# Minibinder design review: the FAD-binding domain of a 2-halobenzoate dioxygenase component

The starting design was an 82-residue minibinder that lay with its fourth helix across the strands and loops of its target, the FAD-binding FR-type domain of the 2-halobenzoate 1,2-dioxygenase electron transfer component from Burkholderia cepacia.

Target sequence: KSTMTGQMTEIDRGSSSTLQFTLAIDPSSKVDFLPGQYAQLRIPGTTESRAYSYSSMPGSSHVTFLVRDVPNGKMSGYLRNQATITETFTFDGPYGAFYLR

Starting binder: SVSDYEIEKLAKQLLDLIKGDNPDDVLDYVSKYSSEVIIRVLYRISKFNLSLKDKELYYKYKGLIANYFAEEEPGKYGYKNQ

The predicted pose of the binder on its target:
């Protein structure tokens, strides 16, 4: 497990119930995760984090998350209403749980 | 328990929805089944001969489905919701 930072390069707010965003990781960090693993993303400006499973193929310097837009959700509210391109996120992972045998 | 034949049927149904690339349709579908059943369904889909495009959609929606069940079944899969 490791702590990393990533810069948002893409956010799609067009879906009524979901949000999709992409983080560019410093190429020197060499993010390594397995399909079905998740990261803990820190909500900018807070000490809280939320767990999200990766929604992109592994081995890239870009990682994508497709998440639910939860009513009254602090992270989803931030993503829908405040997050901008160039926003920097701190996250750690990977963690494994939702995967197949 | 759900038979392998039934899992095959569900896998074809879910894959069709994934290929339609509409998150609401996929979430509506998986909400009708237990996480244990959907895990088996996703595994079966992983064994299909998918085009590159369909494989990318599979990974995209596997992530969404995992996030859904982590929220609906807190603690079950080791997610920390702090």
């Amino acid at each position: 497990k490791s702590t990393m930072t990533g810069q948002m390069t893409e956010i799609d707010r067009g879906s009524s119930s979901t949000l999709q965003f992409t983080l560019a990781i410093d190429p020197s960090s060499k993010v390594d995760f397995l399909p079905g693993q998740y990261a803990q993303l820190r909500i900018p400006g807070t000490t809280e984090s939320r767990a999200y499973s990766y929604s992109s193929m592994p081995g890239s310097s870009h990682v994508t998350f497709l998440v639910r837009d939860v009513p009254n959700g602090k992270m989803s509210g931030y993503l829908r209403n405040q997050a901008t391109i160039t926003e920097t996120f701190t996250f750690d992972g990977p963690y494994g749980a939702f995967y197949l045998r | 328990s759900v038979s392998d034949y039934e899992i095959e049927k569900l896998a074809k149904q879910l894959l069709d929805l994934i290929k339609g690339d509409n998150p609401d349709d996929v979430l509506d579908y998986v909400s009708k089944y237990s996480s244990e059943v959907i895990i088996r369904v996703l595994y079966r889909i992983s064994k299909f001969n998918l085009s590159l495009k369909d494989k990318e959609l599979y990974y995209k929606y596997k992530g969404l489905i995992a996030n859904y069940f982590a929220e609906e079944e807190p603690g079950k899969y080791g997610y920390k919701n702090q």

Helix 4 reached from target P35 and M57, past S53 and L66, to R68, where binder E71 and E72 formed salt bridges. Helix 2 met target S16 to T18, helix 3 touched target L100, and the binder's C-terminal loop rested near target Y38 and A51.

All structures and outcomes here came from computation, not from measurement. Each candidate was made from and compared with the best design so far, the incumbent.

## K80→Y

Binder K80, in the C-terminal loop, only grazed target A51. With tyrosine there, predicted binding was essentially unchanged, and the starting design stayed. The ring found no lasting partner, which probably explains the indifference despite some shifts in contacts elsewhere.

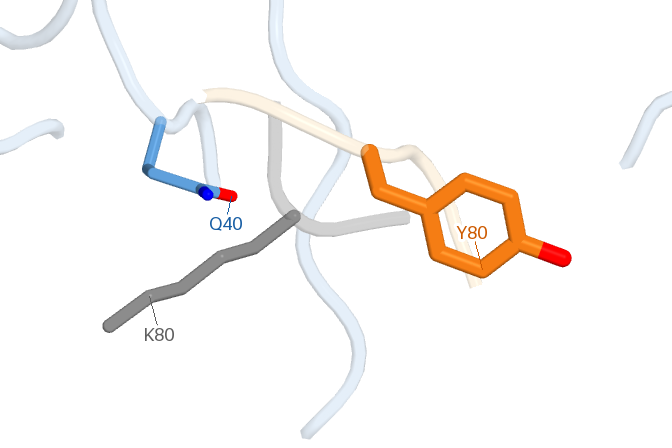
Binder K80→Y near target Q40, with the old side chain in gray, the new one in orange and the target in blue. In every panel, a dashed line is a polar contact in that particular model; the text goes by what most predictions agree on, which may be fewer bonds.

## Y59→D

On helix 4, binder Y59 lay against target P35 and M57. Computed binding went down sharply with aspartate, and the change was dropped. The binder could no longer be placed reliably, plausibly because a short, charged group cannot cover these nonpolar side chains.

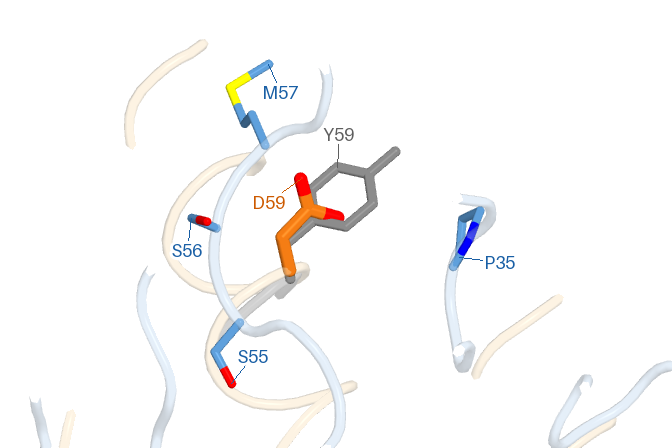
Binder Y59→D with target P35, S55, S56 and M57.

## L64→K

This candidate put lysine in place of helix 4's L64, which nestled against target L66 and V67. The change was computed to be strongly unfavorable and was discarded. No dependable binding arrangement emerged; burying a charge at a hydrophobic contact was the likely cost.

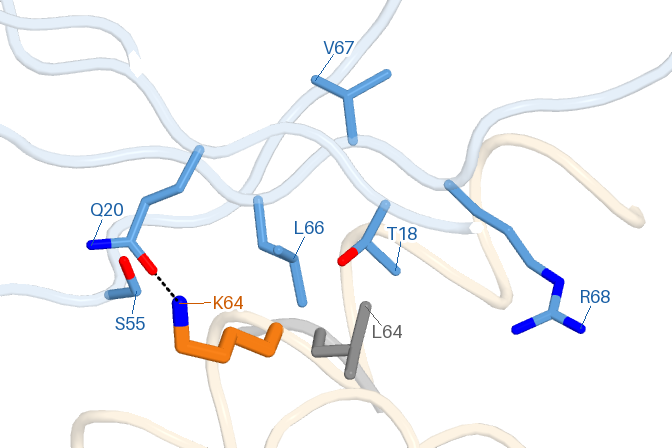
Binder L64→K among target T18, Q20, S55 and L66 to R68.

## N67→Y

Binder N67, also on helix 4, touched target Y52 and hydrogen-bonded to the backbone of target S53 and L66. Tyrosine reduced predicted binding, so asparagine remained. The candidate's placement was uncertain, but a large ring probably could not reproduce those close backbone bonds.

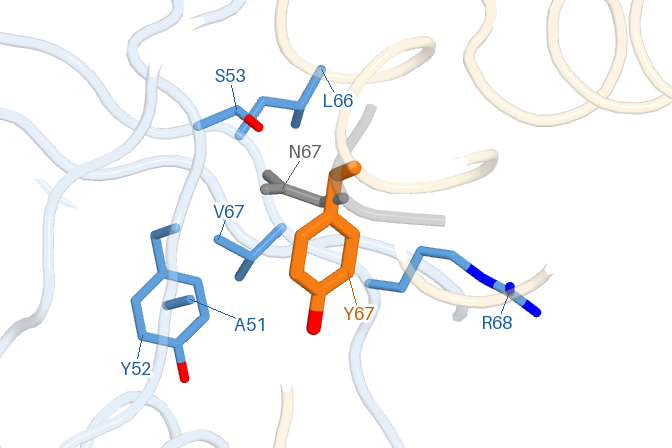
Binder N67→Y with target A51 to S53 and L66 to R68.

## L64→V

Valine replaced binder L64 at its contact with target L66 and V67. Predicted binding was greatly reduced, and the incumbent stood. The model gave no trustworthy docking. Hydrophobicity alone seemed insufficient: valine has less reach than leucine and suits a helix less well.

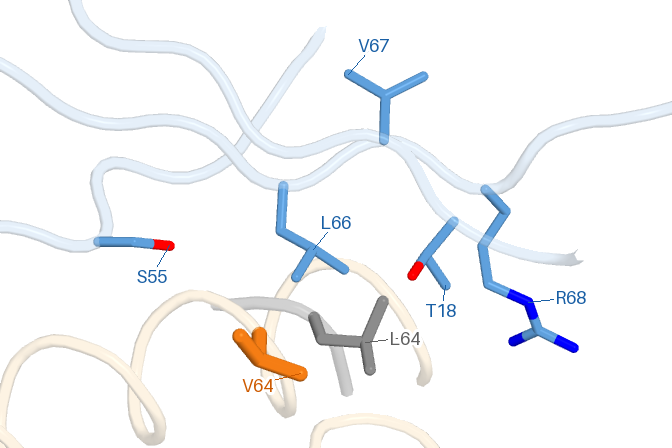
Binder L64→V beside target T18, S55 and L66 to R68.

## N67→H

Histidine was tried in place of binder N67, the backbone partner of target S53 and L66. Computed binding went down, and the change was not kept. The complex was poorly defined. Histidine can donate and accept hydrogen bonds, but presumably not with the geometry of the amide.

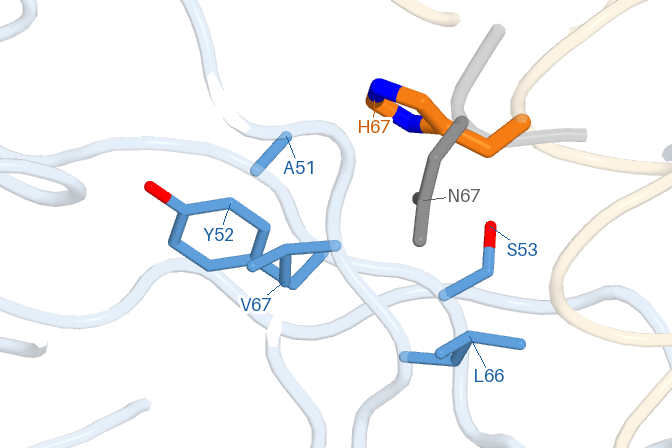
Binder N67→H with target A51 to S53, L66 and V67.

## Y59→W

Here tryptophan replaced binder Y59 over target P35 and M57. Computed binding held about level, leaving tyrosine in place. The larger ring kept both partners and added target F33, S56 and P58, while binder Y43 reached target R101. Either aromatic apparently covered the patch adequately, and the extra contacts brought no clear benefit.

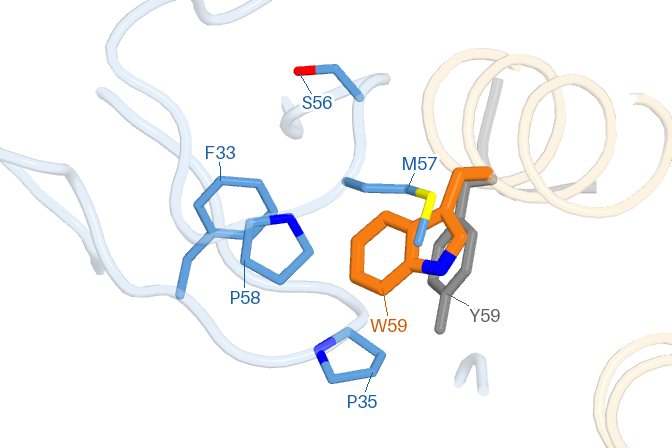
Binder Y59→W with target F33, P35 and S56 to P58.

## N67→M

Binder N67, set against target Y52 and bonded to the nearby backbone, became methionine. This was computed to be highly unfavorable and was set aside. No reliable pose was found. Methionine lacks the amide's hydrogen-bonding ability, and together with tyrosine and histidine it suggested that both size and polarity mattered here.

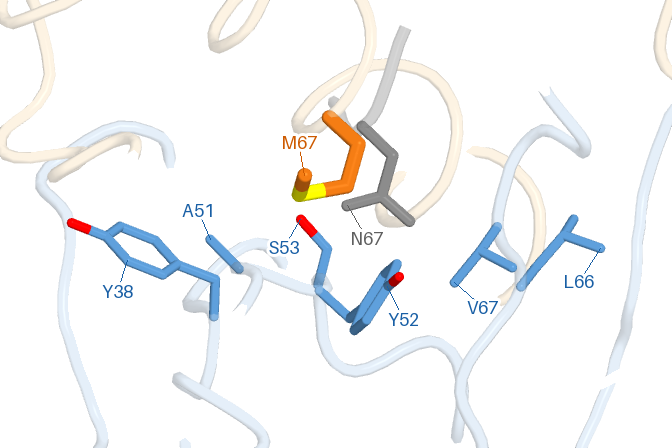
Binder N67→M among target Y38, A51 to S53, L66 and V67.

## K80→M

Methionine took the place of binder K80, which brushed target A51. Predicted binding was about the same, and the incumbent was retained. The new side chain also just brushed A51, and binder Y59 picked up target P58. As with tyrosine, the position seemed too peripheral to matter.

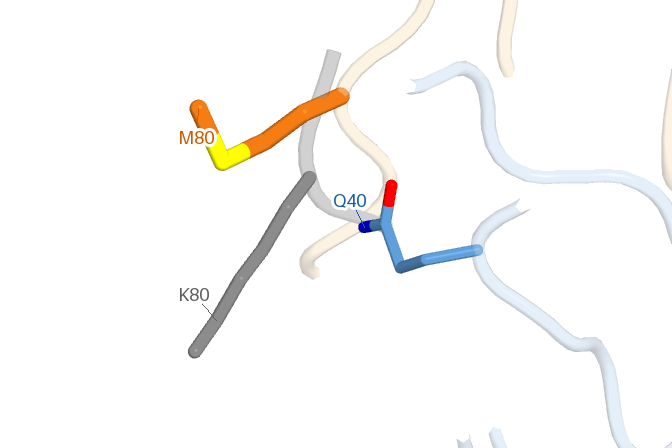
Binder K80→M near target Q40.

## Y68→Q

Helix 4's Y68 leaned on target R68. With glutamine, computed binding fell steeply, and the candidate was rejected. Its position on the target was unresolved. An aromatic face can support an arginine side chain, and a smaller, flexible amide probably could not do the same.

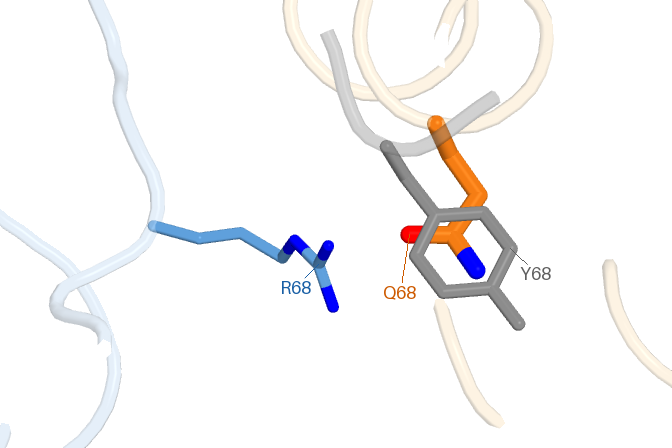
Binder Y68→Q beside target R68.

## K62→Y

Binder K62, on helix 4, made only glancing contact with target P35 and G36. Tyrosine greatly improved predicted binding, and this candidate became the incumbent.

The ring settled against target P35, G36 and F98 and hydrogen-bonded to the F98 backbone. Binder Y59 added target S56 and P58, and binder L27 met target R68, although binder E72 lost its salt bridge and binder Y79 left target A51. Tyrosine likely suited the site by bridging two target loops while satisfying its hydroxyl.

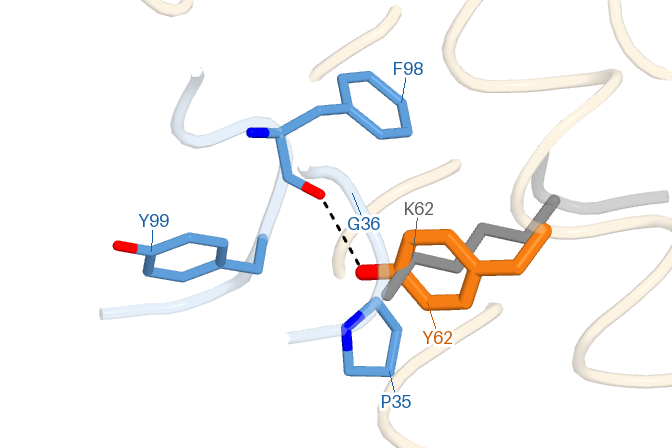
Binder K62→Y with target P35, G36, F98 and Y99.

## Y43→M

In the new incumbent, helix 3's Y43 rested on target L100. Methionine was computed to be very unfavorable and was not adopted. It still touched L100; binder Y79 lost target G96, and binder E72 regained its salt bridge. These contacts did not explain so large a drop, though the broad ring may have fitted better.

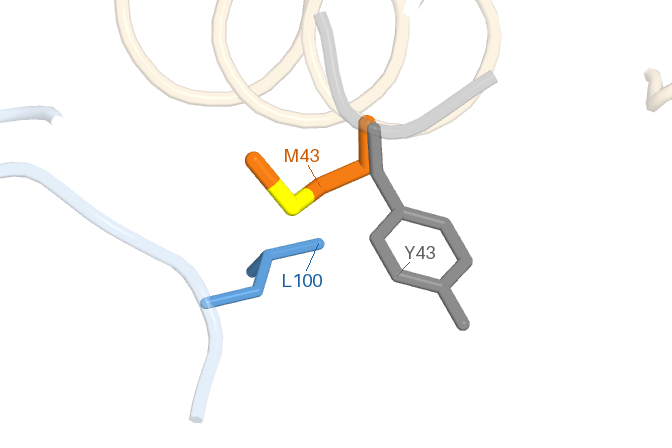
Binder Y43→M next to target L100.

## F69→L

Binder F69, on helix 4, sat against target F98. Leucine sent computed binding down substantially, so phenylalanine stayed. Leucine still reached F98, but binder I65 lost its contact with that residue and binder Y62 lost its bond to the F98 backbone. The backbone of binder K60 gained a bond to target S55. The aromatic ring may have organized the cluster around target F98.

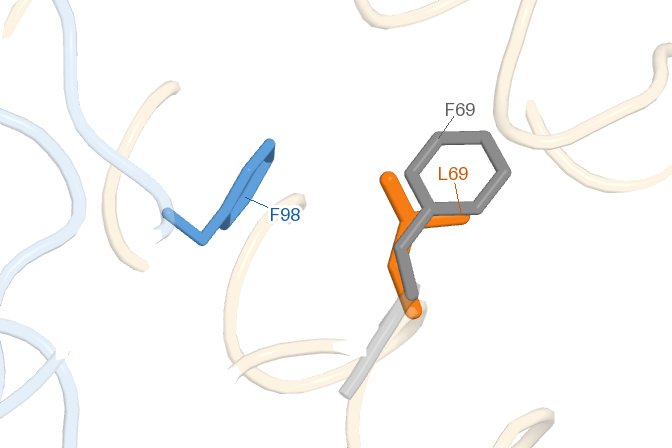
Binder F69→L beside target F98.

## P23→I

On helix 2, binder P23 touched target T18. Predicted binding was improved by isoleucine, which joined Y62 in the incumbent. The new residue kept the T18 contact, while binder D24, L27 and Y61 lost their respective contacts with target S17, R68 and L66. The contacts did not account for the gain; a better local backbone shape was one possibility.

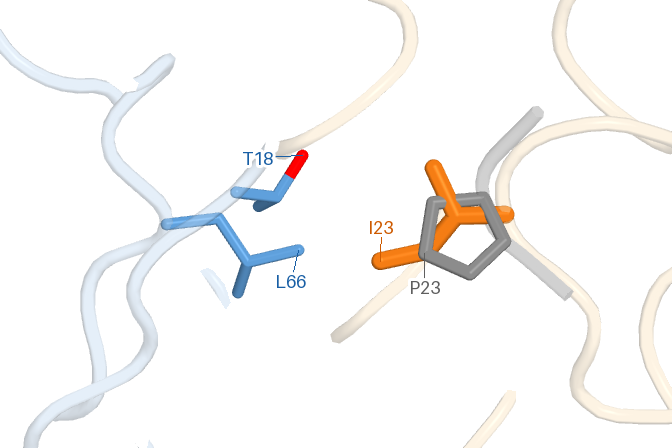
Binder P23→I with target T18 and L66.

## Y79→M

The binder's loop residue Y79 lay against target Y38 and G96 and hydrogen-bonded to target S53 and the G36 backbone. Computed binding went up with methionine, and the change was carried forward.

Methionine gave up those bonds and tucked against target Y38, A51 and Y52. Binder N81 gained packing and a hydrogen bond at target A51, and the backbone of binder K60 bonded to target S55. A flexible side chain may have let the loop seat better.

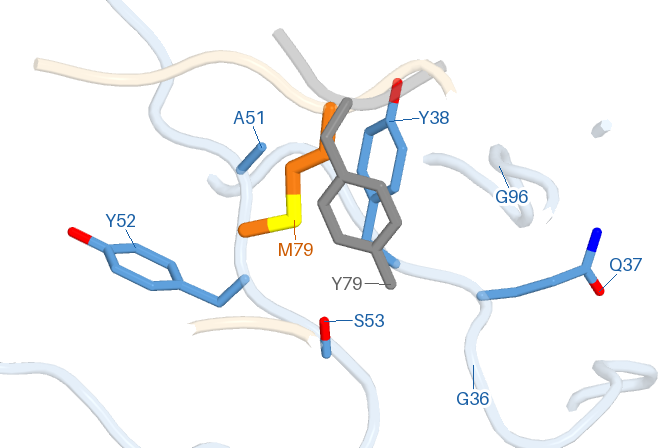
Binder Y79→M among target G36 to Y38, A51 to S53 and G96.

## Y59→T

Binder Y59 by now covered target P35, S56, M57 and P58. Threonine reduced predicted binding severely, and the incumbent was kept. The smaller residue retained S56 and M57 but reached neither proline. Alongside aspartate and tryptophan, this suggested that the patch needed a broad ring.

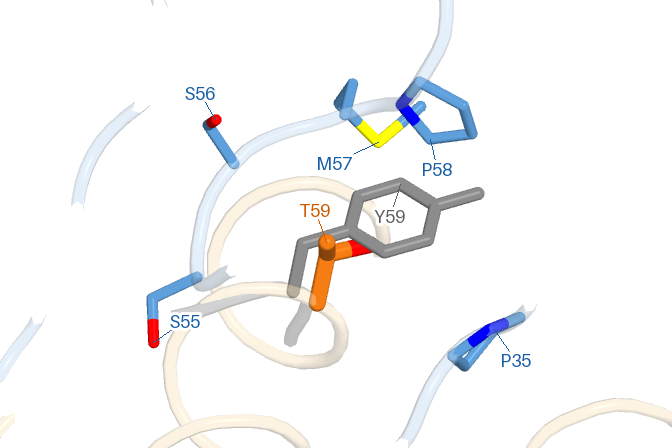
Binder Y59→T with target P35 and S55 to P58.

## The final design

The best design combined P23→I, K62→Y and Y79→M. Its predicted binding was greatly improved over the start, and its interface was modelled with confidence.

Final binder: SVSDYEIEKLAKQLLDLIKGDNIDDVLDYVSKYSSEVIIRVLYRISKFNLSLKDKELYYKYYGLIANYFAEEEPGKYGMKNQ

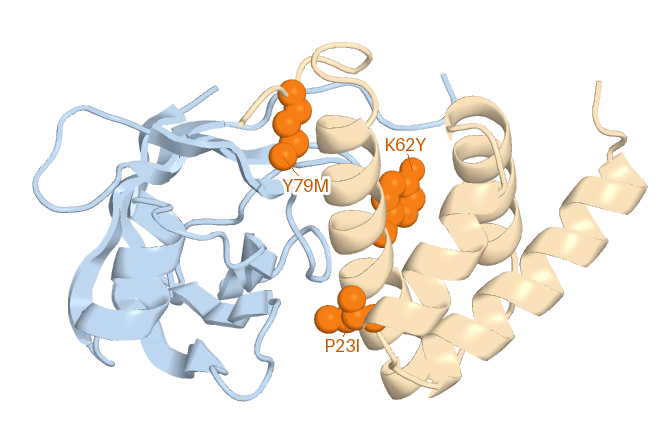
The whole final complex, with the target in pale blue, the binder in pale orange and the changed side chains as orange spheres.

## What this target wants from a binder

The predictions favored an interface carried by helix 4. It worked best with a large aromatic at binder position 59, over target P35 and M57; leucine at 64, against target L66; and asparagine at 67, bonded to the backbone of target S53 and L66. Tyrosine was strongly preferred to glutamine at binder 68, near target R68.

The largest computed gain came from tyrosine at binder 62, which linked target P35 and G36 to F98. Around target F98 and L100, the predictions also favored keeping the binder aromatics F69 and Y43. Toward the edges, they preferred isoleucine at binder 23 and methionine at 79, while 80 tolerated both substitutes tried.

The changes to avoid, by these predictions, were charged or smaller residues at binder 59 and 64, bulkier replacements for the amide at 67, and loss of the rings at 43, 68 and 69, even where the substitute still touched the same target residue.